A minibinder against subunit D of 1,2-phenylacetyl-CoA epoxidase

The target was subunit D of 1,2-phenylacetyl-CoA epoxidase, or possibly one domain of it, and the site was a surface made mostly of loops. All structures and binding effects described here were predicted by computation, and none was measured.

Target sequence: MDVSKLNEKEKAVYDALAKVIDPELGVSLIDLGLIYKIDVDDQGVCKINWTLTTMGCPIIDVLTGSIYEAAMSIDGIKKCETKLVYYPQWTPDKMSREARMLLGIHL

Starting binder sequence: GLRLLERRVRRLPNGNLLLYQEFEFRRKDGTRGIIRFTADVSRDADGFPDAYMRLENPDPDITEEIYRFLYWQAVIAAVKAWRQ

Backbone model:
């Protein structure tokens, strides 16, 4: 996802998602690279494609709810549709450098 | 793609994690295959995770990309377990 191309509402959603913490890893969803797409149309419909670090994640419902609440907290968002996707496949190189250092991940 | 069928995680007395996983995958010919995978995950001297992996039922359609994916699945699962 290219952050420089986000419109004002999409950037606000991005910043809200940067504060949502994965409770298993203790790192934000943005720093883990779990958010693949943020799209906000002119009707205020927000669509978010996101993924998981491991298959069989026991906290999918928690993360779904956190993503939904973060998006809906932004003024001008009327509806949020989250989509859990498995492509492109998540790998640790999608994490920020800071997240990899915090978790001890060597690429 | 891959579909998780079974995961077992056991913490060993030495602090390592023993991970067992089963995945369903599709072979090149479209038939169903099963990957049975074990990993012993330890921390090196700097605290970084490293996995010693063993594939229990080799299959020529288990590619290097699949193997690398399973490696990271084991490492990340261990990091999650150690943080709890």
């Amino acid at each position: 996802m290219d952050v420089s191309k986000l419109n004002e509402k999409e950037k606000a959603v991005y910043d809200a998602l940067a504060k949502v913490i994965d409770p298993e890893l203790g790192v934000s969803l943005i720093d883990l690279g779990l958010i693949y797409k943020i799209d906000v149309d002119d009707q205020g419909v927000c669509k978010i494609n996101w993924t998981l670090t491991t298959m069989g994640c026991p906290i999918i419902d928690v993360l779904t709810g956190s993503i939904y609440e973060a998006a809906m907290s932004i003024d001008g968002i009327k509806k949020c549709e989250t989509k859990l996707v498995y492509y492109p496949q998540w790998t640790p190189d999608k994490m920020s450098r800071e997240a990899r250092m915090l978790l001890g991940i060597h690429l | 793609g891959l579909r998780l069928l079974e995961r077992r995680v056991r913490r060993l007395p030495n602090g390592n994690l023993l991970l067992y996983q089963e995945f369903e995958f599709r072979r090149k010919d479209g038939t169903r295959g099963i990957i049975r995978f074990t990993a012993d995950v330890s921390r090196d001297a700097d605290g970084f995770p490293d996995a010693y992996m063993r594939l229990e039922n080799p299959d020529p359609d288990i590619t290097e990309e699949i193997y690398r994916f399973l490696y990271w699945q084991a490492v990340i699962a261990a990091v999650k377990a150690w943080r709890q």

The site took in the target's Glu24 and Leu25, a loop bearing Thr53, Thr54 and Met55, the stretch from Gln89 to Pro92, and the tail from Gly104 to Leu107. The 84-residue binder laid a helix across it, presenting Phe69, Trp72, Gln73, Ile76, Lys80 and Arg83. From the binder's strands, Leu4, Arg7 and Phe23 met the target's Met55, while Phe48 met the tail. Each variant was compared with the parent, meaning the best design up to that point.

The first replacement, Q73N, was expected to reduce affinity. Gln73, on the binder's helix, had hydrogen-bonded to the backbone of the target's Thr53 and Met55 and packed against Thr54. Asparagine kept the packing but made neither bond, presumably because its amide, one methylene shorter, could not reach. The starting design remained the parent.

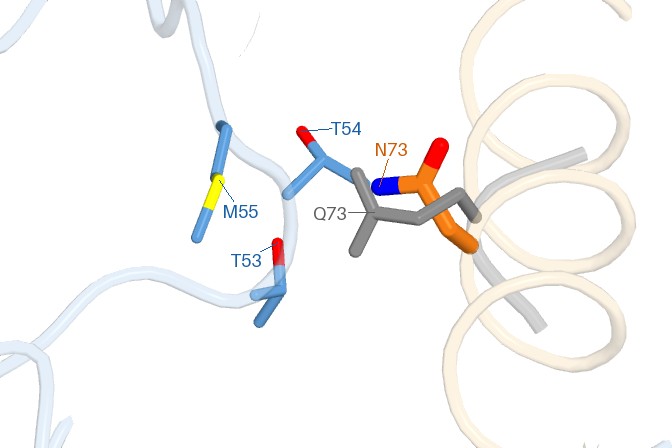
Q73N beside the target's Thr53, Thr54 and Met55, with the old side chain in gray, the new one in orange and target residues in blue. Here and below, any dashes link polar atoms that lie close in one sampled model; the discussion ignores those that don't recur across predictions.

L4F/V9I, both in the binder's first strand, was far superior by the score and became the parent. Leu4 had rested on the target's Met55, and the phenylalanine covered Gly56 as well. Position 9 had no stable contact with the target as either valine or isoleucine, while the binder's Ile76 picked up the target's Ile105. These modest changes did not readily explain so large a gain, and neither replacement could be credited alone.

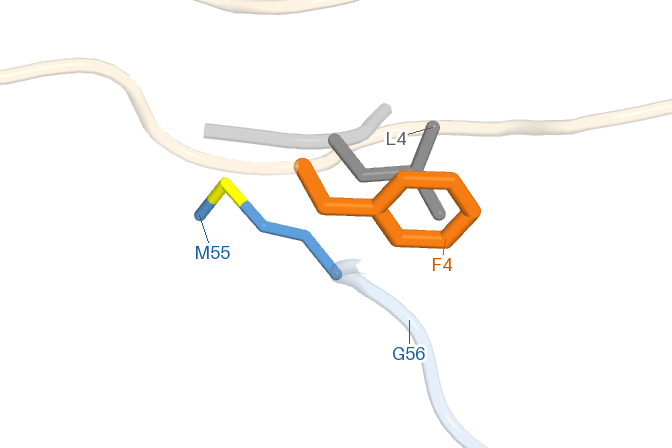
L4F with the target's Met55 and Gly56.

F48W/F69L was predicted to destabilize the complex. On the binder's fourth strand, tryptophan kept the contacts of Phe48 with the target's Gly104 and His106 and added Ile105. On the helix, Leu69 still touched the target's Gln89 but lost the hold Phe69 had on Met55, although the binder's Gln73 now packed there. The smaller residue may have left the methionine less well covered, or the indole may have fitted poorly. The pair was dropped.

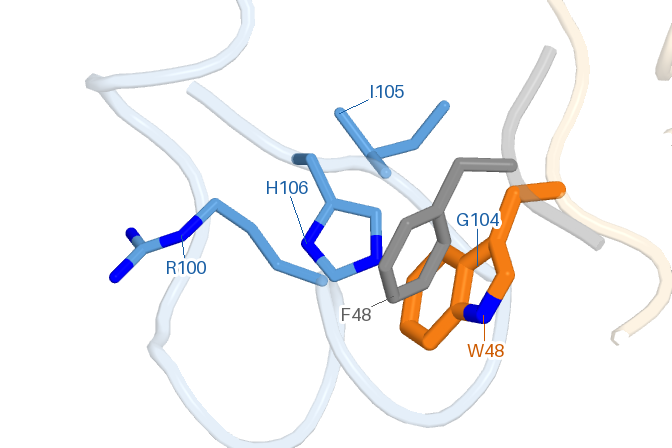
F48W with the target's Arg100, Gly104, Ile105 and His106.

With K80N, the binder was much less likely to bind, by the model. Lys80 on the helix had packed against the target's Glu24 and Leu25, formed a salt bridge with Glu24, and hydrogen-bonded to Thr53 and Thr54. The variant could not be placed reliably on the target and was discarded. A short, neutral asparagine probably lacked both the reach and the charge to tie those two loops together.

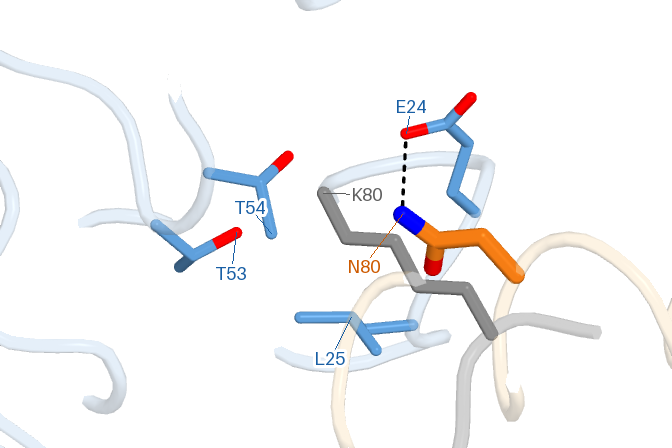
K80N with the target's Glu24, Leu25, Thr53 and Thr54.

W72R/Q73Y, at neighboring helix positions, was predicted to be strongly deleterious and was not kept. Trp72 had lain against the target's Pro92, Ile105 and Leu107, a nonpolar patch well suited to an indole, and Gln73 had supplied its two hydrogen bonds to the target's backbone. Again no trustworthy pose emerged. Putting a charge into that patch and exchanging the amide for a bulky ring were both plausible causes.

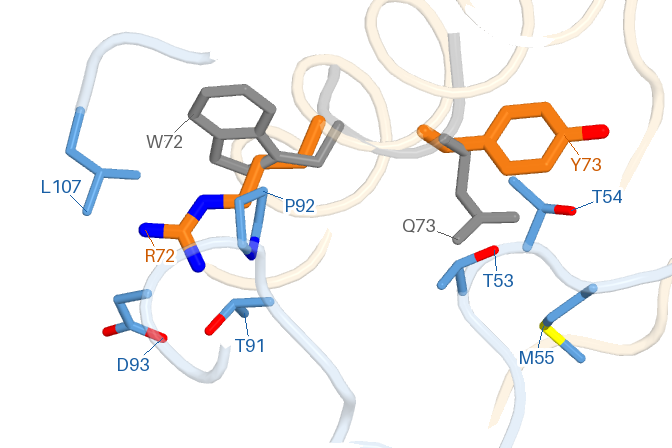
W72R/Q73Y laid onto the parent's pose, with the target's Thr53, Thr54, Met55, Pro92 and Leu107 among the residues drawn.

R7E/P49L was predicted to be neutral, so the parent stood. In the first strand, Glu7 lost the hydrogen bond that Arg7 had made to the backbone of the target's Met55. In the fourth, Pro49 had only grazed the target's Gly104 and Ile105, whereas leucine packed on Gly104 and formed a backbone-to-backbone hydrogen bond with it. The binder's Ile76 also traded the target's Ile105 for Leu25. A loss on one strand may have canceled a gain on the other.

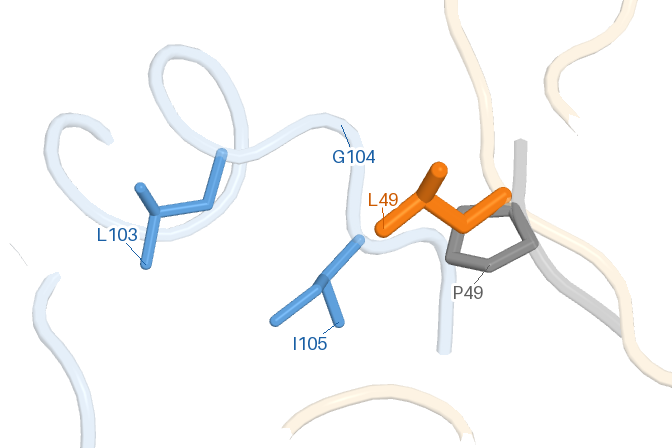
P49L with the target's Leu103, Gly104 and Ile105.

L2A, in a loop at the binder's N-terminus, was inferior by the score and was set aside. Leucine and alanine alike only brushed the target's Met55, so the contacts did not account for the result.

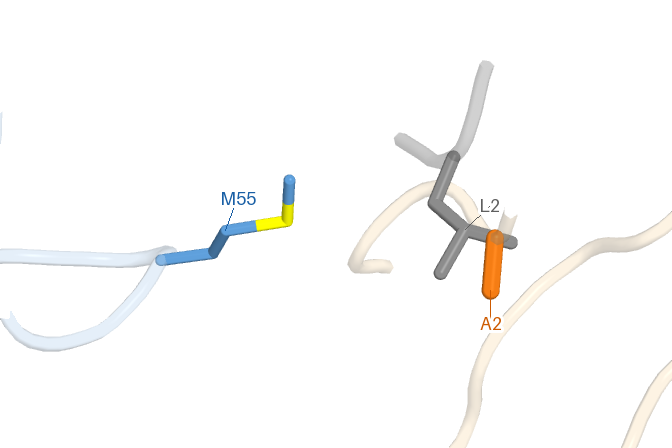
L2A near the target's Met55.

A77S was expected to enhance affinity and was carried forward. This helix position made only glancing contact with the target's Thr54, before and after. A small hydroxyl might suit the polar surroundings of that threonine, but no new hydrogen bond appeared, and the reason for the gain remained unclear.

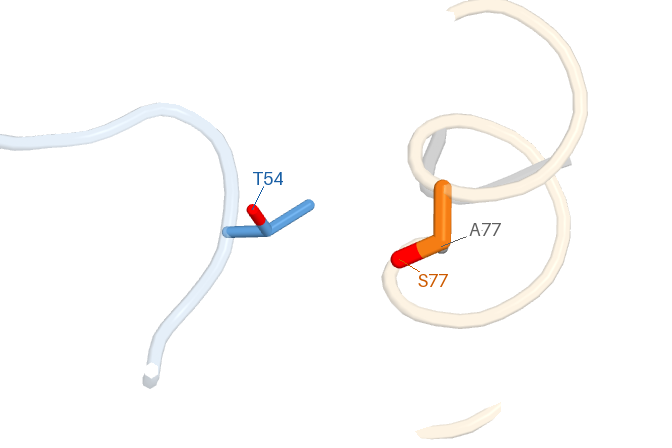
A77S near the target's Thr54.

I76M left predicted affinity essentially unchanged. Ile76, in the middle of the helix's binding face, had packed against the target's Thr54, Trp90 and Ile105. Methionine kept the last two and exchanged Thr54 for Leu25. This largely hydrophobic hollow seemed to accept either medium-sized side chain, and isoleucine was retained.

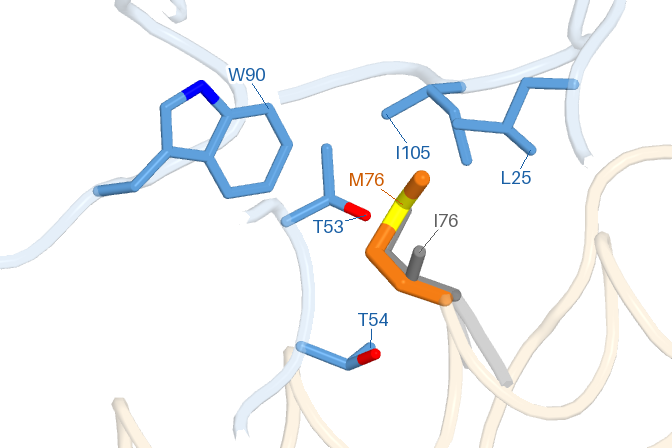
I76M with the target's Leu25, Thr53, Thr54, Trp90 and Ile105.

P49V was predicted to stabilize the complex, and this variant became the parent. Like leucine before it, valine packed on the target's Gly104 and made the backbone hydrogen bond that proline had not, this time with Arg7 still in place. On the binder's helix, Ile76 gained the target's Leu25 and Val79 gained Leu103. Proline has no amide hydrogen and sits awkwardly in a strand, so its removal probably let the strand pair with the target's tail.

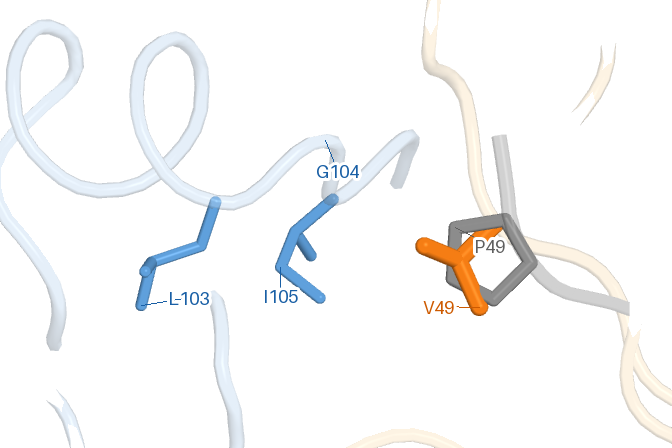
P49V with the target's Leu103, Gly104 and Ile105.

I76W was expected to reduce affinity sharply. The tryptophan kept the target's Leu25, Trp90 and Ile105, gave up Thr54, and reached Pro92, Met95 and Leu103. Meanwhile the pairing with the tail shifted: the binder's Phe48 and Val49 lost Gly104, Val49 packed on Ile105, and both Gly47 and Val49 made backbone hydrogen bonds to the target's His106. Since methionine had shed Thr54 without a penalty, the likelier trouble was an indole too large for the hollow, which disturbed the tail despite touching more residues. Ile76 stayed.

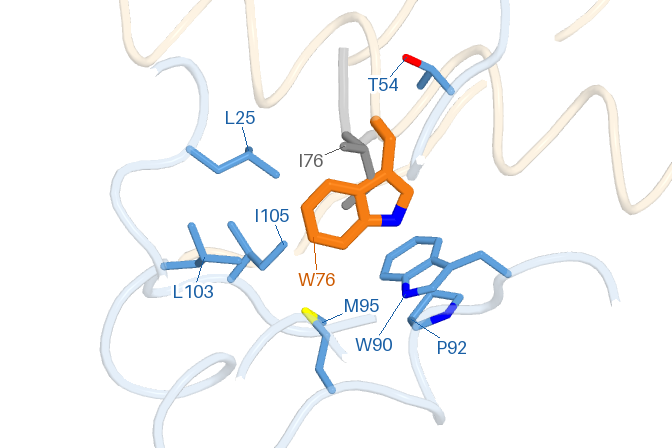
I76W with the target's Leu25, Thr54, Trp90, Pro92, Met95, Leu103 and Ile105.

F23L, on the second strand, was about level with the parent by the score and was not adopted. Leucine packed against the target's Met55 as phenylalanine had, and the binder's Leu2 now did so too. A hydrophobic side chain appeared to suffice here, with no need for a ring.

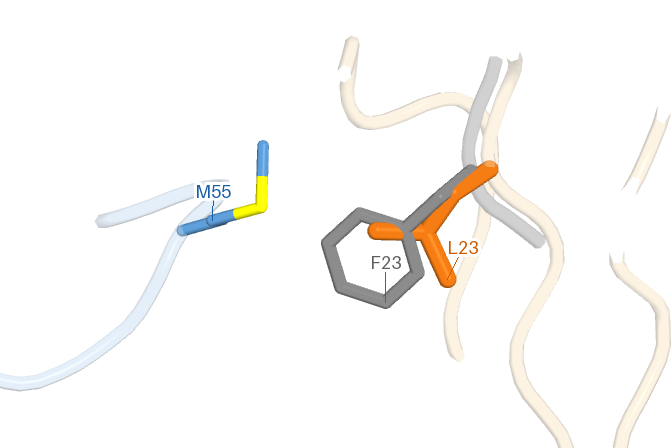
F23L with the target's Met55.

The model made F48L/K80H far less likely to bind. Leu48 kept the target's His106 but lost Gly104. His80 still packed on the target's Glu24 and Leu25 and hydrogen-bonded to Glu24 and Thr53, but the salt bridge and the bond to Thr54 were gone. Other helix contacts rearranged, with the binder's Val79 leaving the target's Leu25 and its Arg83 losing a hydrogen bond to the backbone of Glu24. Histidine is shorter than lysine and mostly uncharged, so the outcome agreed with K80N, though Leu48 may have shared the blame. Neither replacement was kept.

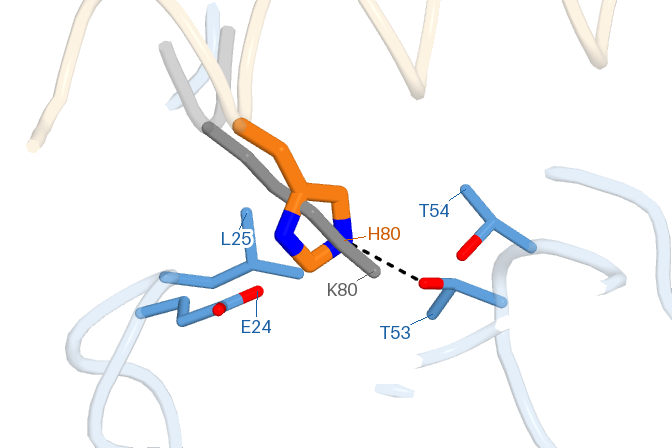
K80H with the target's Glu24, Leu25, Thr53 and Thr54.

The reversion F4L had no appreciable predicted effect on binding, and Phe4 was retained. Leucine held the target's Met55 and gave up Gly56, so the ring's extra contact seemed dispensable in this background. The earlier gain from L4F/V9I may therefore have owed something to Ile9, perhaps through the binder's own packing, or the intervening replacements may have made the ring redundant.

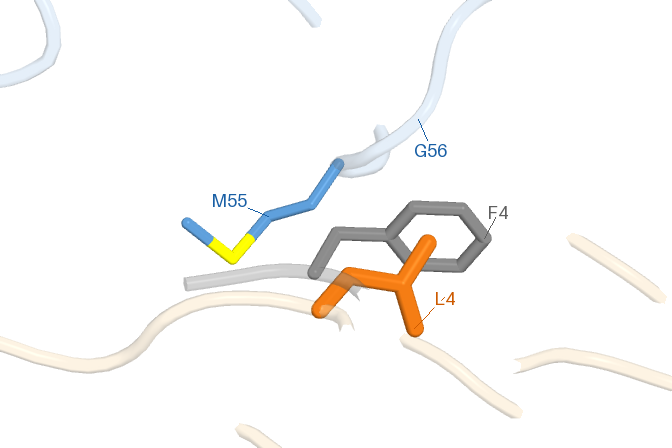
F4L with the target's Met55 and Gly56.

R43K/F48Y was about as likely to bind as the parent, by the model, and was not taken up. Arg43, on the third strand, had just skimmed the target's Leu103 and Gly104, and lysine made no lasting contact. Tyr48 kept the target's His106 but not Gly104, and the binder's Ile76 lost the target's Leu25. These contacts apparently counted for little, which also suggested that losing Gly104 had not been the main problem in F48L/K80H.

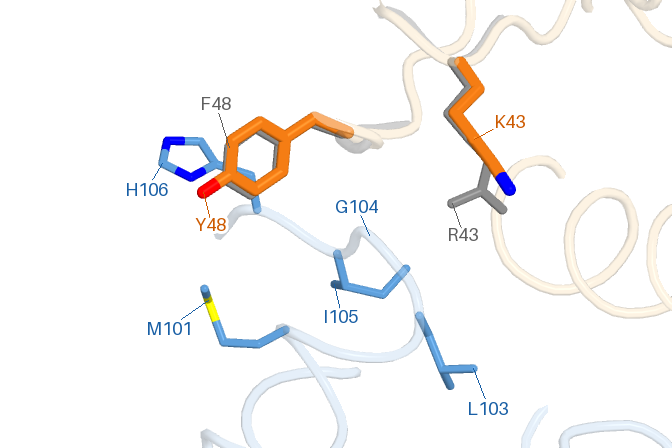
R43K/F48Y with the target's Met101, Leu103, Gly104, Ile105 and His106.

Q84S, at the binder's C-terminus, was predicted to be neutral. Gln84 had made only marginal contact with the target's Glu24, and serine made no persistent one, as might be expected at the rim of the site. The parent was unchanged.

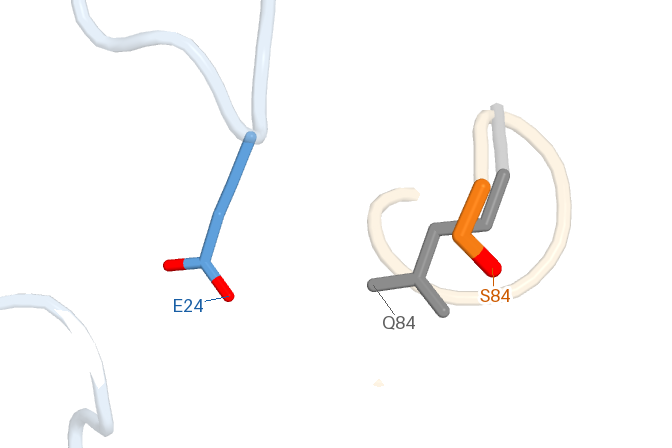
Q84S near the target's Glu24.

The best design overall carried L4F/V9I/P49V/A77S. It was far superior to the starting design by the score, and its interface was predicted with confidence.

Final binder sequence: GLRFLERRIRRLPNGNLLLYQEFEFRRKDGTRGIIRFTADVSRDADGFVDAYMRLENPDPDITEEIYRFLYWQAVISAVKAWRQ

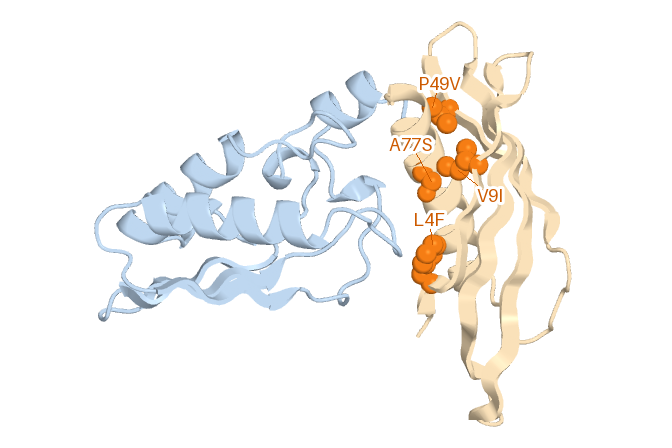
The whole final complex, with the target in pale blue, the binder in pale orange and the side chains that differ from the start as orange spheres.

For this target, the predictions favor a helix that places long polar side chains against the loops and hydrophobic ones beside them. Binder position 80 is best served by lysine, bridging the target's Glu24, Thr53 and Thr54, and position 73 by glutamine, which reaches the backbone of Thr53 and Met55. Position 76 suits isoleucine or methionine against the target's Trp90 and Ile105. The binder's Trp72, over the target's Pro92, Ile105 and Leu107, and its Phe69, against Met55 and Gln89, are worth keeping, though each was replaced only in a pair. Binder Val79 and Arg83, never varied, complete the contact around the target's Leu25.

On the binder's strands, the predictions favor valine at 49 for backbone pairing with the target's Gly104, and phenylalanine or tyrosine at 48 against His106. Either leucine or phenylalanine serves at 4 and 23 around the target's Met55, whose backbone is also held by the binder's Arg7. Leu2, Ser77 and possibly Ile9 of the binder are preferred for reasons the contacts do not show. The choices to avoid, by the model, are shorter neutral side chains at 73 or 80, tryptophan at 76, proline at 49 and alanine at 2.